The starting design was a helical minibinder of 94 residues, modelled against a PIN domain nuclease from a Verrucomicrobiales bacterium.

Target sequence: MIGNLCANVKLVASVFFDTNILVYSVDEADPQKREIALSLIAKHAIAKDAAISAQVLQEFYAASTRRLGINPIEARQLVKDFQMFELVQVTPGIIDEAIDRSILDQISFWDGLILSAAKLSRCEKLYSEDMSHGQVINGVMIYDPFL

Starting binder sequence: DIAAWFRGMSPEAREAFQVYIFLTRLQYRFFSREDRAEVRRLLEQFFAALEAALESGDLSDEHYPEADDLRQRLADLLDTIDAADEDDDDDDDD

Computed backbone of the complex, before any changes:
Amino acid sequence: MIGNLCANVKLVASVFFDTNILVYSVDEADPQKREIALSLIAKHAIAKDAAISAQVLQEFYAASTRRLGINPIEARQLVKDFQMFELVQVTPGIIDEAIDRSILDQISFWDGLILSAAKLSRCEKLYSEDMSHGQVINGVMIYDPFL
Amino acid sequence: DIAAWFRGMSPEAREAFQVYIFLTRLQYRFFSREDRAEVRRLLEQFFAALEAALESGDLSDEHYPEADDLRQRLADLLDTIDAADEDDDDDDDD
């Protein structure tokens, strides 16, 4: 009698990682933020509730090779490793939404792309150091885990 | 019995091992040479056990793909660690 309620409730991705989370996880110059980033990545890899976008992977490759000096072949392997998370493609719809966010909420177009990808994957929380902690933009809460 | 070990692996244990492999791949470049050698030795033991199970013919069709995926992930990680050790050896020769 009580056994046929919500038999197939799915858990969806609940958190989205901005690029700086991934970059800190391999950053030898900042061990404290590296440990925080690694802890978050481990937690959400186990829970299978995290997403990233193709833009995050592009930005990670650029930052890891140019700023961190990681060998490009090694950076490619890291890009492949991070694809264990749900991967959101950057579509024309995400671009249109990012344009709206840049106009309406006065954030950069590039930040708008990240937020739009987080919303498309139905994430309620975006982990990022570079956006205002505690803000809710278009239903996505921005959380800085390094504070 | 290696096949029994694989049949008894819970989904949670399999996930934990996959996350361990993933986190090792992120962190190995920050391990000392000695710590990499210890991790490598443990992974080789597990890799050998997986290969034995895959070659035994005792795994069901249901379990074979999971064991093969783990074997492939371990092989790739071991190759990555070996490449890092070769780079260190080359630097020491200079």

The binder lay with its second helix across a largely helical face of the target. In the middle, binder Phe22 nestled among target Ile41, Asp81, Phe82, Met84 and Phe85. Nearby, binder Val19 met target Ala45, Leu23 met Ala42, and Leu26 and Gln27 both rested on Leu38. Binder Phe30 reached target Glu28 and Arg34. Salt bridges joined binder Glu15, Arg25 and Arg29 to target Lys48, Asp81 and Glu74, respectively.

All structures and effects described here are computed predictions, plausible but not verified by experiment. Each round was compared with the reference, the best design up to that point.

## Round 1: Val19→Arg

The predicted verdict on Val19→Arg was reduced binding. Valine, on the binder's second helix, had packed against target Ala45, whereas the arginine variant could not be placed on the target with confidence. A long, charged side chain probably fitted poorly against this small nonpolar patch. Valine stayed.

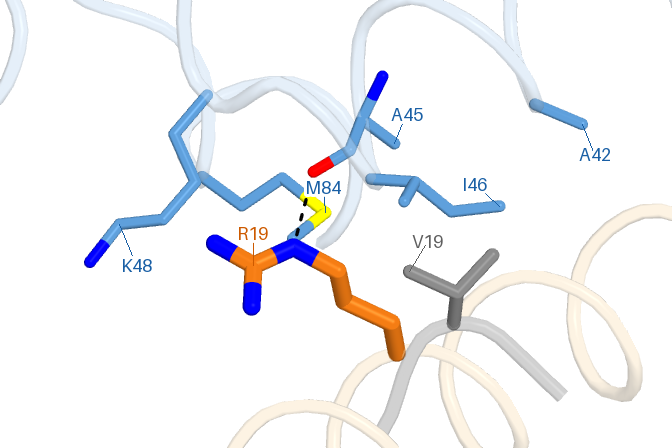
Binder Val19→Arg near target Ala45, Ile46 and Lys48, with the old side chain in gray, the new one in orange and target residues in blue. Only one of the repeated predictions is pictured each time, with dashes for its possible hydrogen bonds; only those that persist from model to model count as bonds in the text.

## Round 2: Tyr28→Lys

Following Tyr28→Lys, the modelled complex showed impaired binding. This second-helix tyrosine had only grazed target Glu74, yet the lysine variant had no reliable docked arrangement. So marginal a contact does not explain the loss, and lysine might even have seemed a natural partner for glutamate. The mutation was dropped.

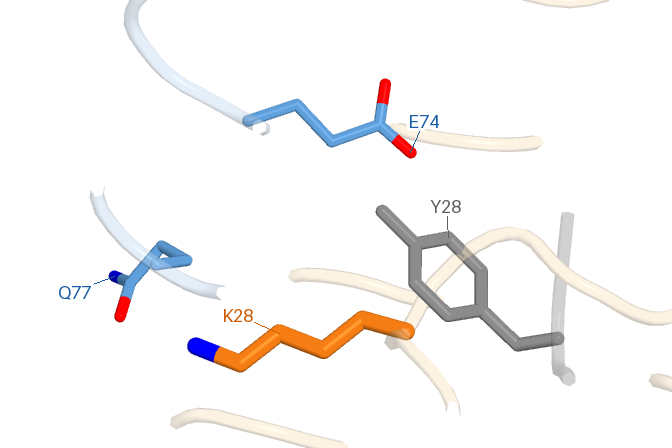
Binder Tyr28→Lys, with the variant overlaid on the earlier pose, beside target Glu74 and Gln77.

## Round 3: Arg25→Lys

Arg25→Lys: essentially no change in predicted binding. Binder Arg25 had both packed against target Asp81 and formed a salt bridge with it. Lysine kept the bridge without the packing, suggesting that either positive side chain could serve about equally. The starting design remained the reference.

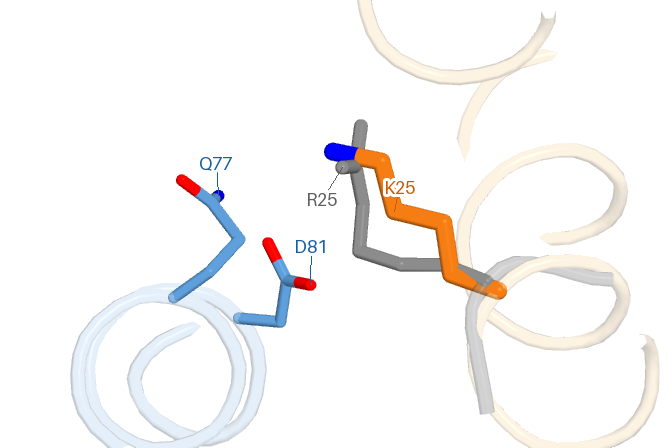
Binder Arg25→Lys beside target Gln77 and Asp81.

## Round 4: Leu23→Gln

For Leu23→Gln, the computed verdict was weaker binding. Binder Leu23 had covered target Ala42, and with glutamine the model found no convincing way to dock. Alanine's methyl group offers an amide no hydrogen bond, so the site probably needed a nonpolar partner. Leucine was retained.

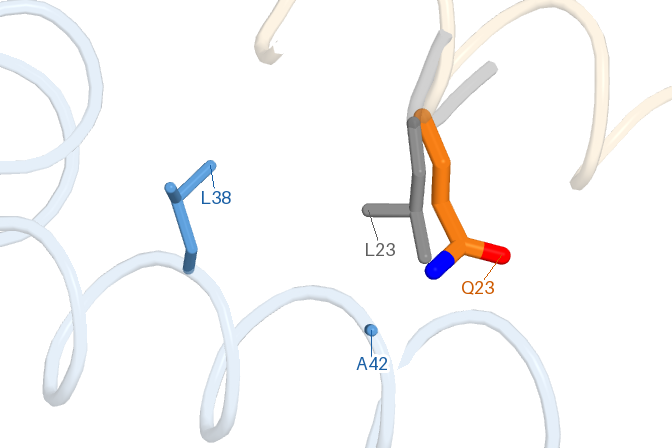
Binder Leu23→Gln near target Leu38 and Ala42.

## Round 5: Arg25→Phe

After Arg25→Phe, the complex showed improved binding in the model. Position 25 gave up its salt bridge to target Asp81, and the ring settled against target Glu74, Gln77 and Leu78. Arg73, on the binder's fourth helix, also began to pack on target Gln77. Covering a leucine and the carbon-rich stems of two polar residues was apparently worth more than the charge pair that arginine or lysine had provided. This design became the reference.

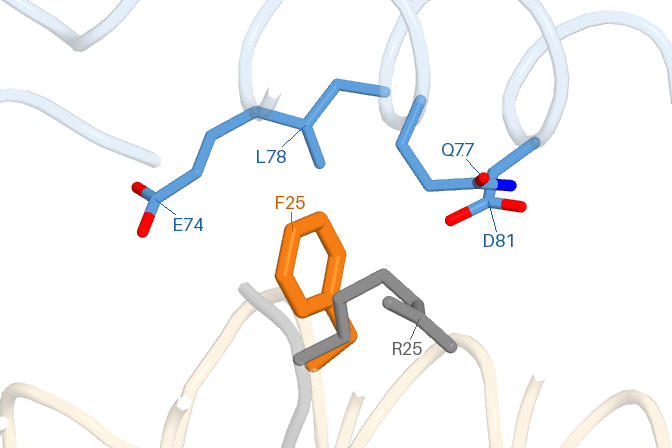
Binder Arg25→Phe with target Glu74, Gln77, Leu78 and Asp81.

## Round 6: Arg73→Tyr

Arg73→Tyr: a better binder, by prediction. In the reference, binder Arg73 had packed on target Gln77 and formed a salt bridge with Asp81. Tyrosine hydrogen-bonded to Asp81 instead, packing against both it and target Ile2.

The pose also shifted. Binder Gln18 reached target Leu5, Leu26 packed on target Phe82, and Arg29 hydrogen-bonded to the backbone of target Val26. Binder Val19 lost touch with target Met84, as did binder Phe25 and Tyr28 with target Glu74. Tyrosine may have suited the site by combining a flat surface with a hydrogen-bond donor, though its contribution cannot be separated from the shift. It was carried forward.

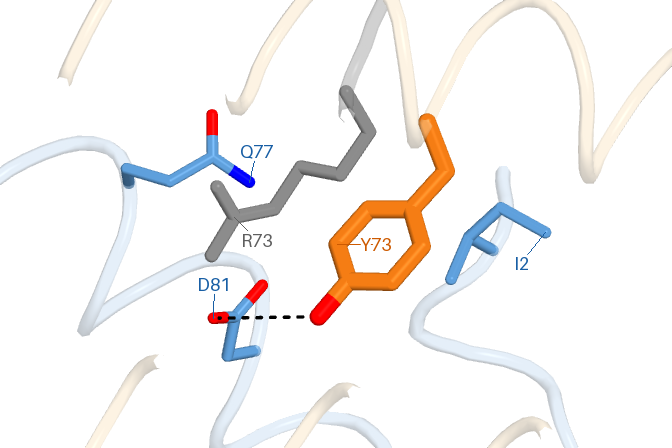
Binder Arg73→Tyr with target Ile2, Gln77 and Asp81.

## Round 7: Phe22→Ile

The model's verdict on Phe22→Ile was reduced binding. At the centre of the interface, binder Phe22 had spanned target Ile41, Asp81, Phe82 and Met84. Isoleucine reached only Asp81 and Met84, and binder Leu26 also lost its contact with target Ile41. The smaller, branched side chain probably left this hydrophobic pocket underfilled, so hydrophobicity alone was not enough. Phenylalanine stayed.

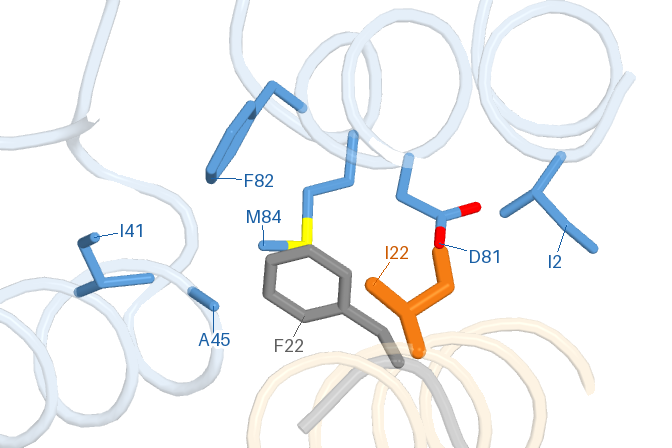
Binder Phe22→Ile among target Ile41, Asp81, Phe82 and Met84.

## Round 8: Glu15→Asn

Following Glu15→Asn, the complex was predicted to bind more tightly. Glutamate, early in the binder's second helix, had formed a salt bridge with target Lys48. Asparagine packed against that lysine and hydrogen-bonded to the backbone of target Ile46. Binder Val19 gained packing on Ile46 too, and binder Thr80 gained a hydrogen bond to target Gln77. A bond to the relatively fixed backbone may have anchored the helix better than a charge pair with a flexible loop lysine. The mutation joined the reference.

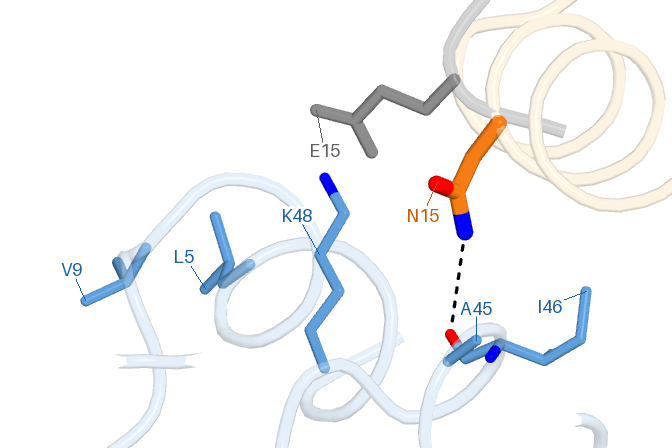
Binder Glu15→Asn near target Ala45, Ile46 and Lys48.

## Round 9: Phe30→Gln

Phe30→Gln: no real change in computed binding. At the far end of the second helix, the ring had lain against target Val26, Asp27, Glu28 and Arg34. Glutamine kept only Glu28 and Arg34 but added a hydrogen bond to the latter, while binder Arg29 gained packing on target Glu74. The new contacts seemed to offset the lost surface in this design. The reference kept Phe30.

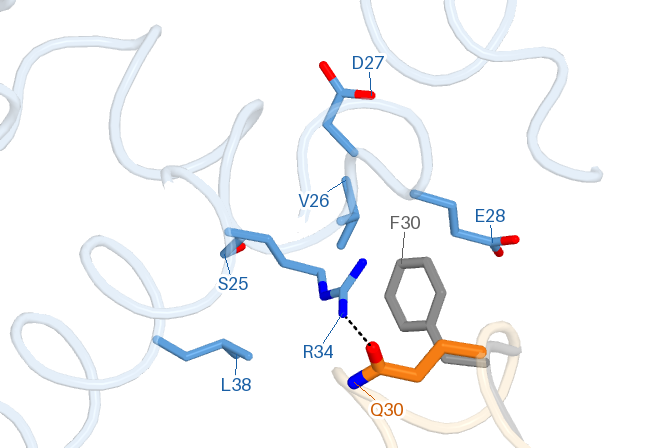
Binder Phe30→Gln with target Val26, Asp27, Glu28 and Arg34.

## Round 10: Gln18→Phe, Ala84→Leu and Asp87→Gln

The predicted verdict on Gln18→Phe, Ala84→Leu and Asp87→Gln together was improved binding. On the binder's second helix, Gln18 had lacked a consistent partner, whereas phenylalanine packed on target Met84. On the fourth helix, Ala84 had touched only target Glu74, and leucine extended this to Asn71 and Ile73. Binder Asp87 had just brushed target Asn71 and Ile73, while glutamine hydrogen-bonded to Asn71.

Elsewhere, binder Gln27 gained hydrogen bonds to target Arg34 and the backbone of Ser25. Target Glu74 regained its contact with binder Phe25 and lost one with binder Thr80. The larger side chains plausibly filled gaps around the interface, but no single mutation can be credited. All three were carried forward.

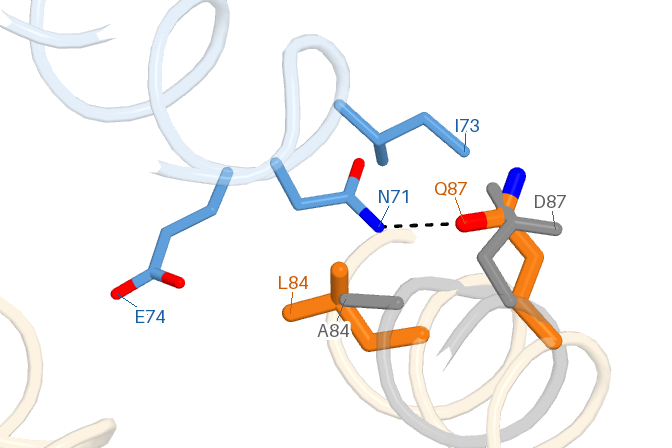
Binder Ala84→Leu and Asp87→Gln with target Asn71, Ile73 and Glu74.

## Round 11: Asn15→Tyr

With Asn15→Tyr, the modelled complex showed about the same binding. Tyrosine traded asparagine's backbone hydrogen bond at target Ile46 for one at Ala45, kept the packing on Lys48, and reached Cys6 and Val9. Binder Arg29 gained salt bridges to target Glu28 and Glu74, but binder Phe25, Leu26 and Gln27 each lost a contact. Both neutral side chains bonded to the target backbone, which may have mattered more than their size. Asparagine remained.

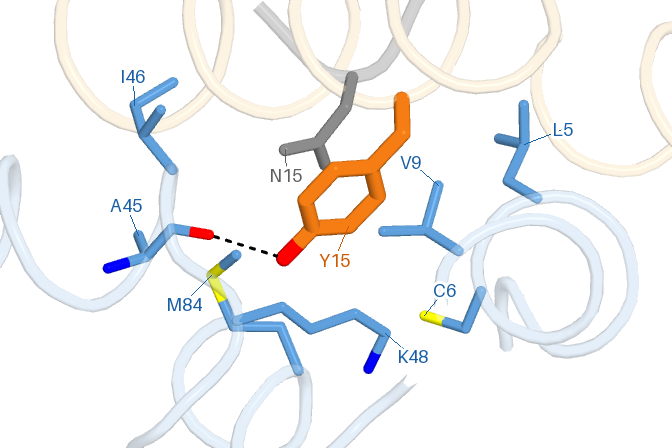
Binder Asn15→Tyr with target Cys6, Val9, Ala45, Ile46 and Lys48.

## Round 12: Tyr64→Arg

Tyr64→Arg: no appreciable change in expected binding. Position 64 lay in a binder loop, and neither side chain made lasting contact with the target, which probably explains the tolerance. Hydrogen bonds from binder Asn15 and Tyr73 dropped out of the model, along with Phe25's packing on target Glu74, without an evident penalty. The mutation was not adopted.

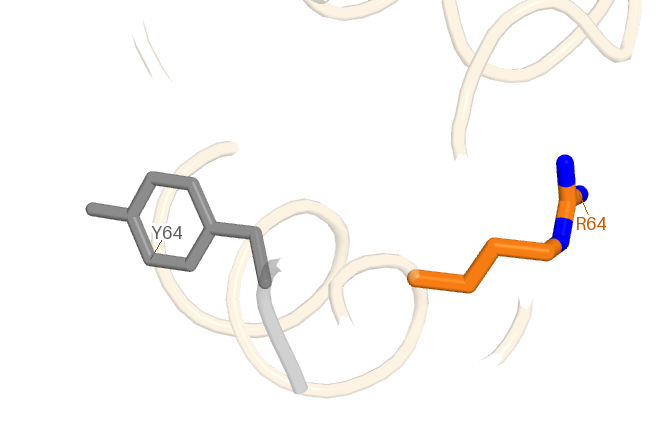
Binder Tyr64→Arg, with the old binder overlaid on the new pose and no target residue near enough to be drawn.

## Round 13: Leu23→Gln

On the current reference, the computed verdict on Leu23→Gln was reduced binding. Unlike in round 4, the variant docked, and glutamine packed on target Ala42 as leucine had. However, binder Phe25 lost target Glu74, Leu26 lost target Val26, and Gln27 lost its bond to the backbone of target Ser25. Similar losses had been tolerated in round 11, so the likelier cost was placing a polar amide on a nonpolar surface. Leucine stayed.

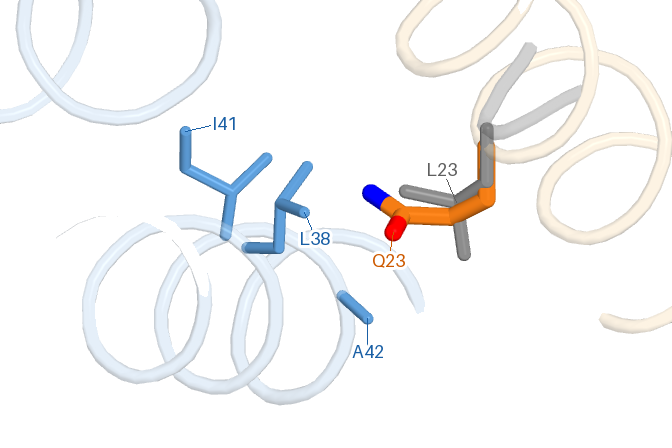
Binder Leu23→Gln near target Leu38, Ile41 and Ala42.

## Round 14: Phe30→Gln

Following Phe30→Gln on this reference, the complex showed impaired binding in the model. Glutamine again left target Val26, kept Glu28 and Arg34, and hydrogen-bonded to Arg34. Binder Arg29 gained salt bridges to target Glu28 and Glu74, but binder Gln27 lost its hydrogen bonds to target Ser25 and Arg34. Those bonds had appeared only after round 9, which may be why a once neutral mutation now carried a cost. The two glutamines possibly competed for Arg34. Phenylalanine was kept.

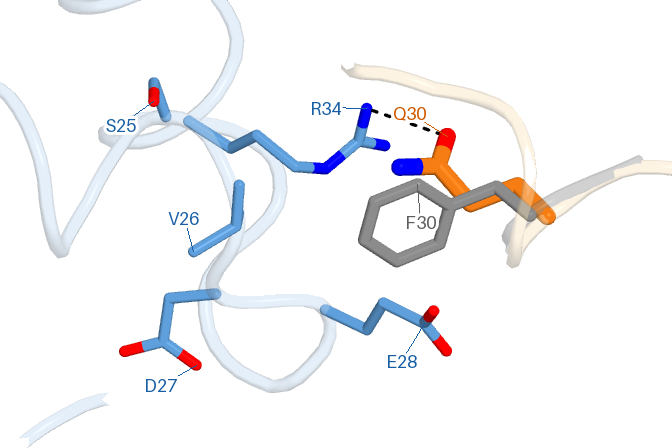
Binder Phe30→Gln with target Ser25, Val26, Glu28 and Arg34.

## Round 15: Leu23→Ile

Leu23→Ile: predicted binding about level with the reference. Isoleucine preserved leucine's contact with target Ala42 and added Leu38, while binder Phe25 lost target Glu74. Set beside the glutamine results, this suggested that nonpolar character mattered more at position 23 than exact shape. The reference was unchanged.

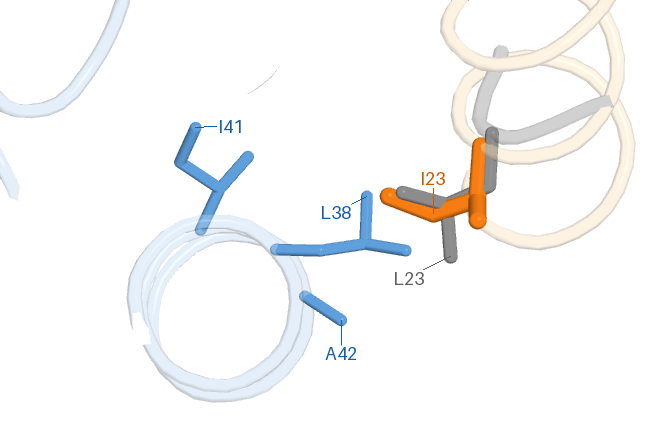
Binder Leu23→Ile near target Leu38, Ile41 and Ala42.

## The final design and what the target wants

The best design was the one from round 10, carrying Glu15→Asn, Gln18→Phe, Arg25→Phe, Arg73→Tyr, Ala84→Leu and Asp87→Gln. It was predicted to bind far better than the starting design, with a confidently modelled interface.

Final binder sequence: DIAAWFRGMSPEARNAFFVYIFLTFLQYRFFSREDRAEVRRLLEQFFAALEAALESGDLSDEHYPEADDLRQYLADLLDTIDALDEQDDDDDDD

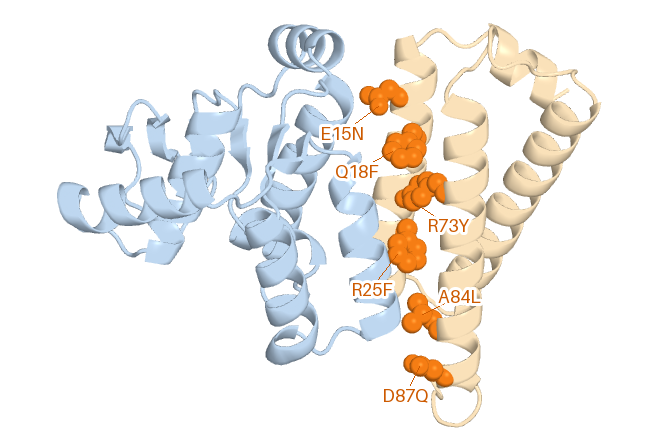
The whole final complex, with the target in pale blue, the binder in pale orange and the side chains that differ from the start as orange spheres.

The predictions favored a hydrophobic core along the binder's second helix. Position 22 wanted a large ring to span target Ile41, Phe82 and Met84, and position 25 did best with a ring over target Gln77 and Leu78. Valine at 19 and leucine or isoleucine at 23 suited target Ala45 and Ala42. Binder Leu26, never varied, covered target Val26, Leu38 and Phe82.

Around this core, the models favored neutral hydrogen-bonding side chains over the salt bridges they replaced: asparagine or tyrosine at 15 for the target backbone at Ile46 or Ala45, and tyrosine at 73 for target Asp81. Binder Phe18, Leu84 and Gln87 helped as a set, reaching target Met84 and the patch around Asn71 and Ile73.

The mutations to avoid, according to the predictions, were arginine at 19, glutamine at 23, a smaller branched residue at 22 and, for unclear reasons, lysine at 28. Position 30 was best left as phenylalanine once binder Gln27 had bonded to target Ser25 and Arg34.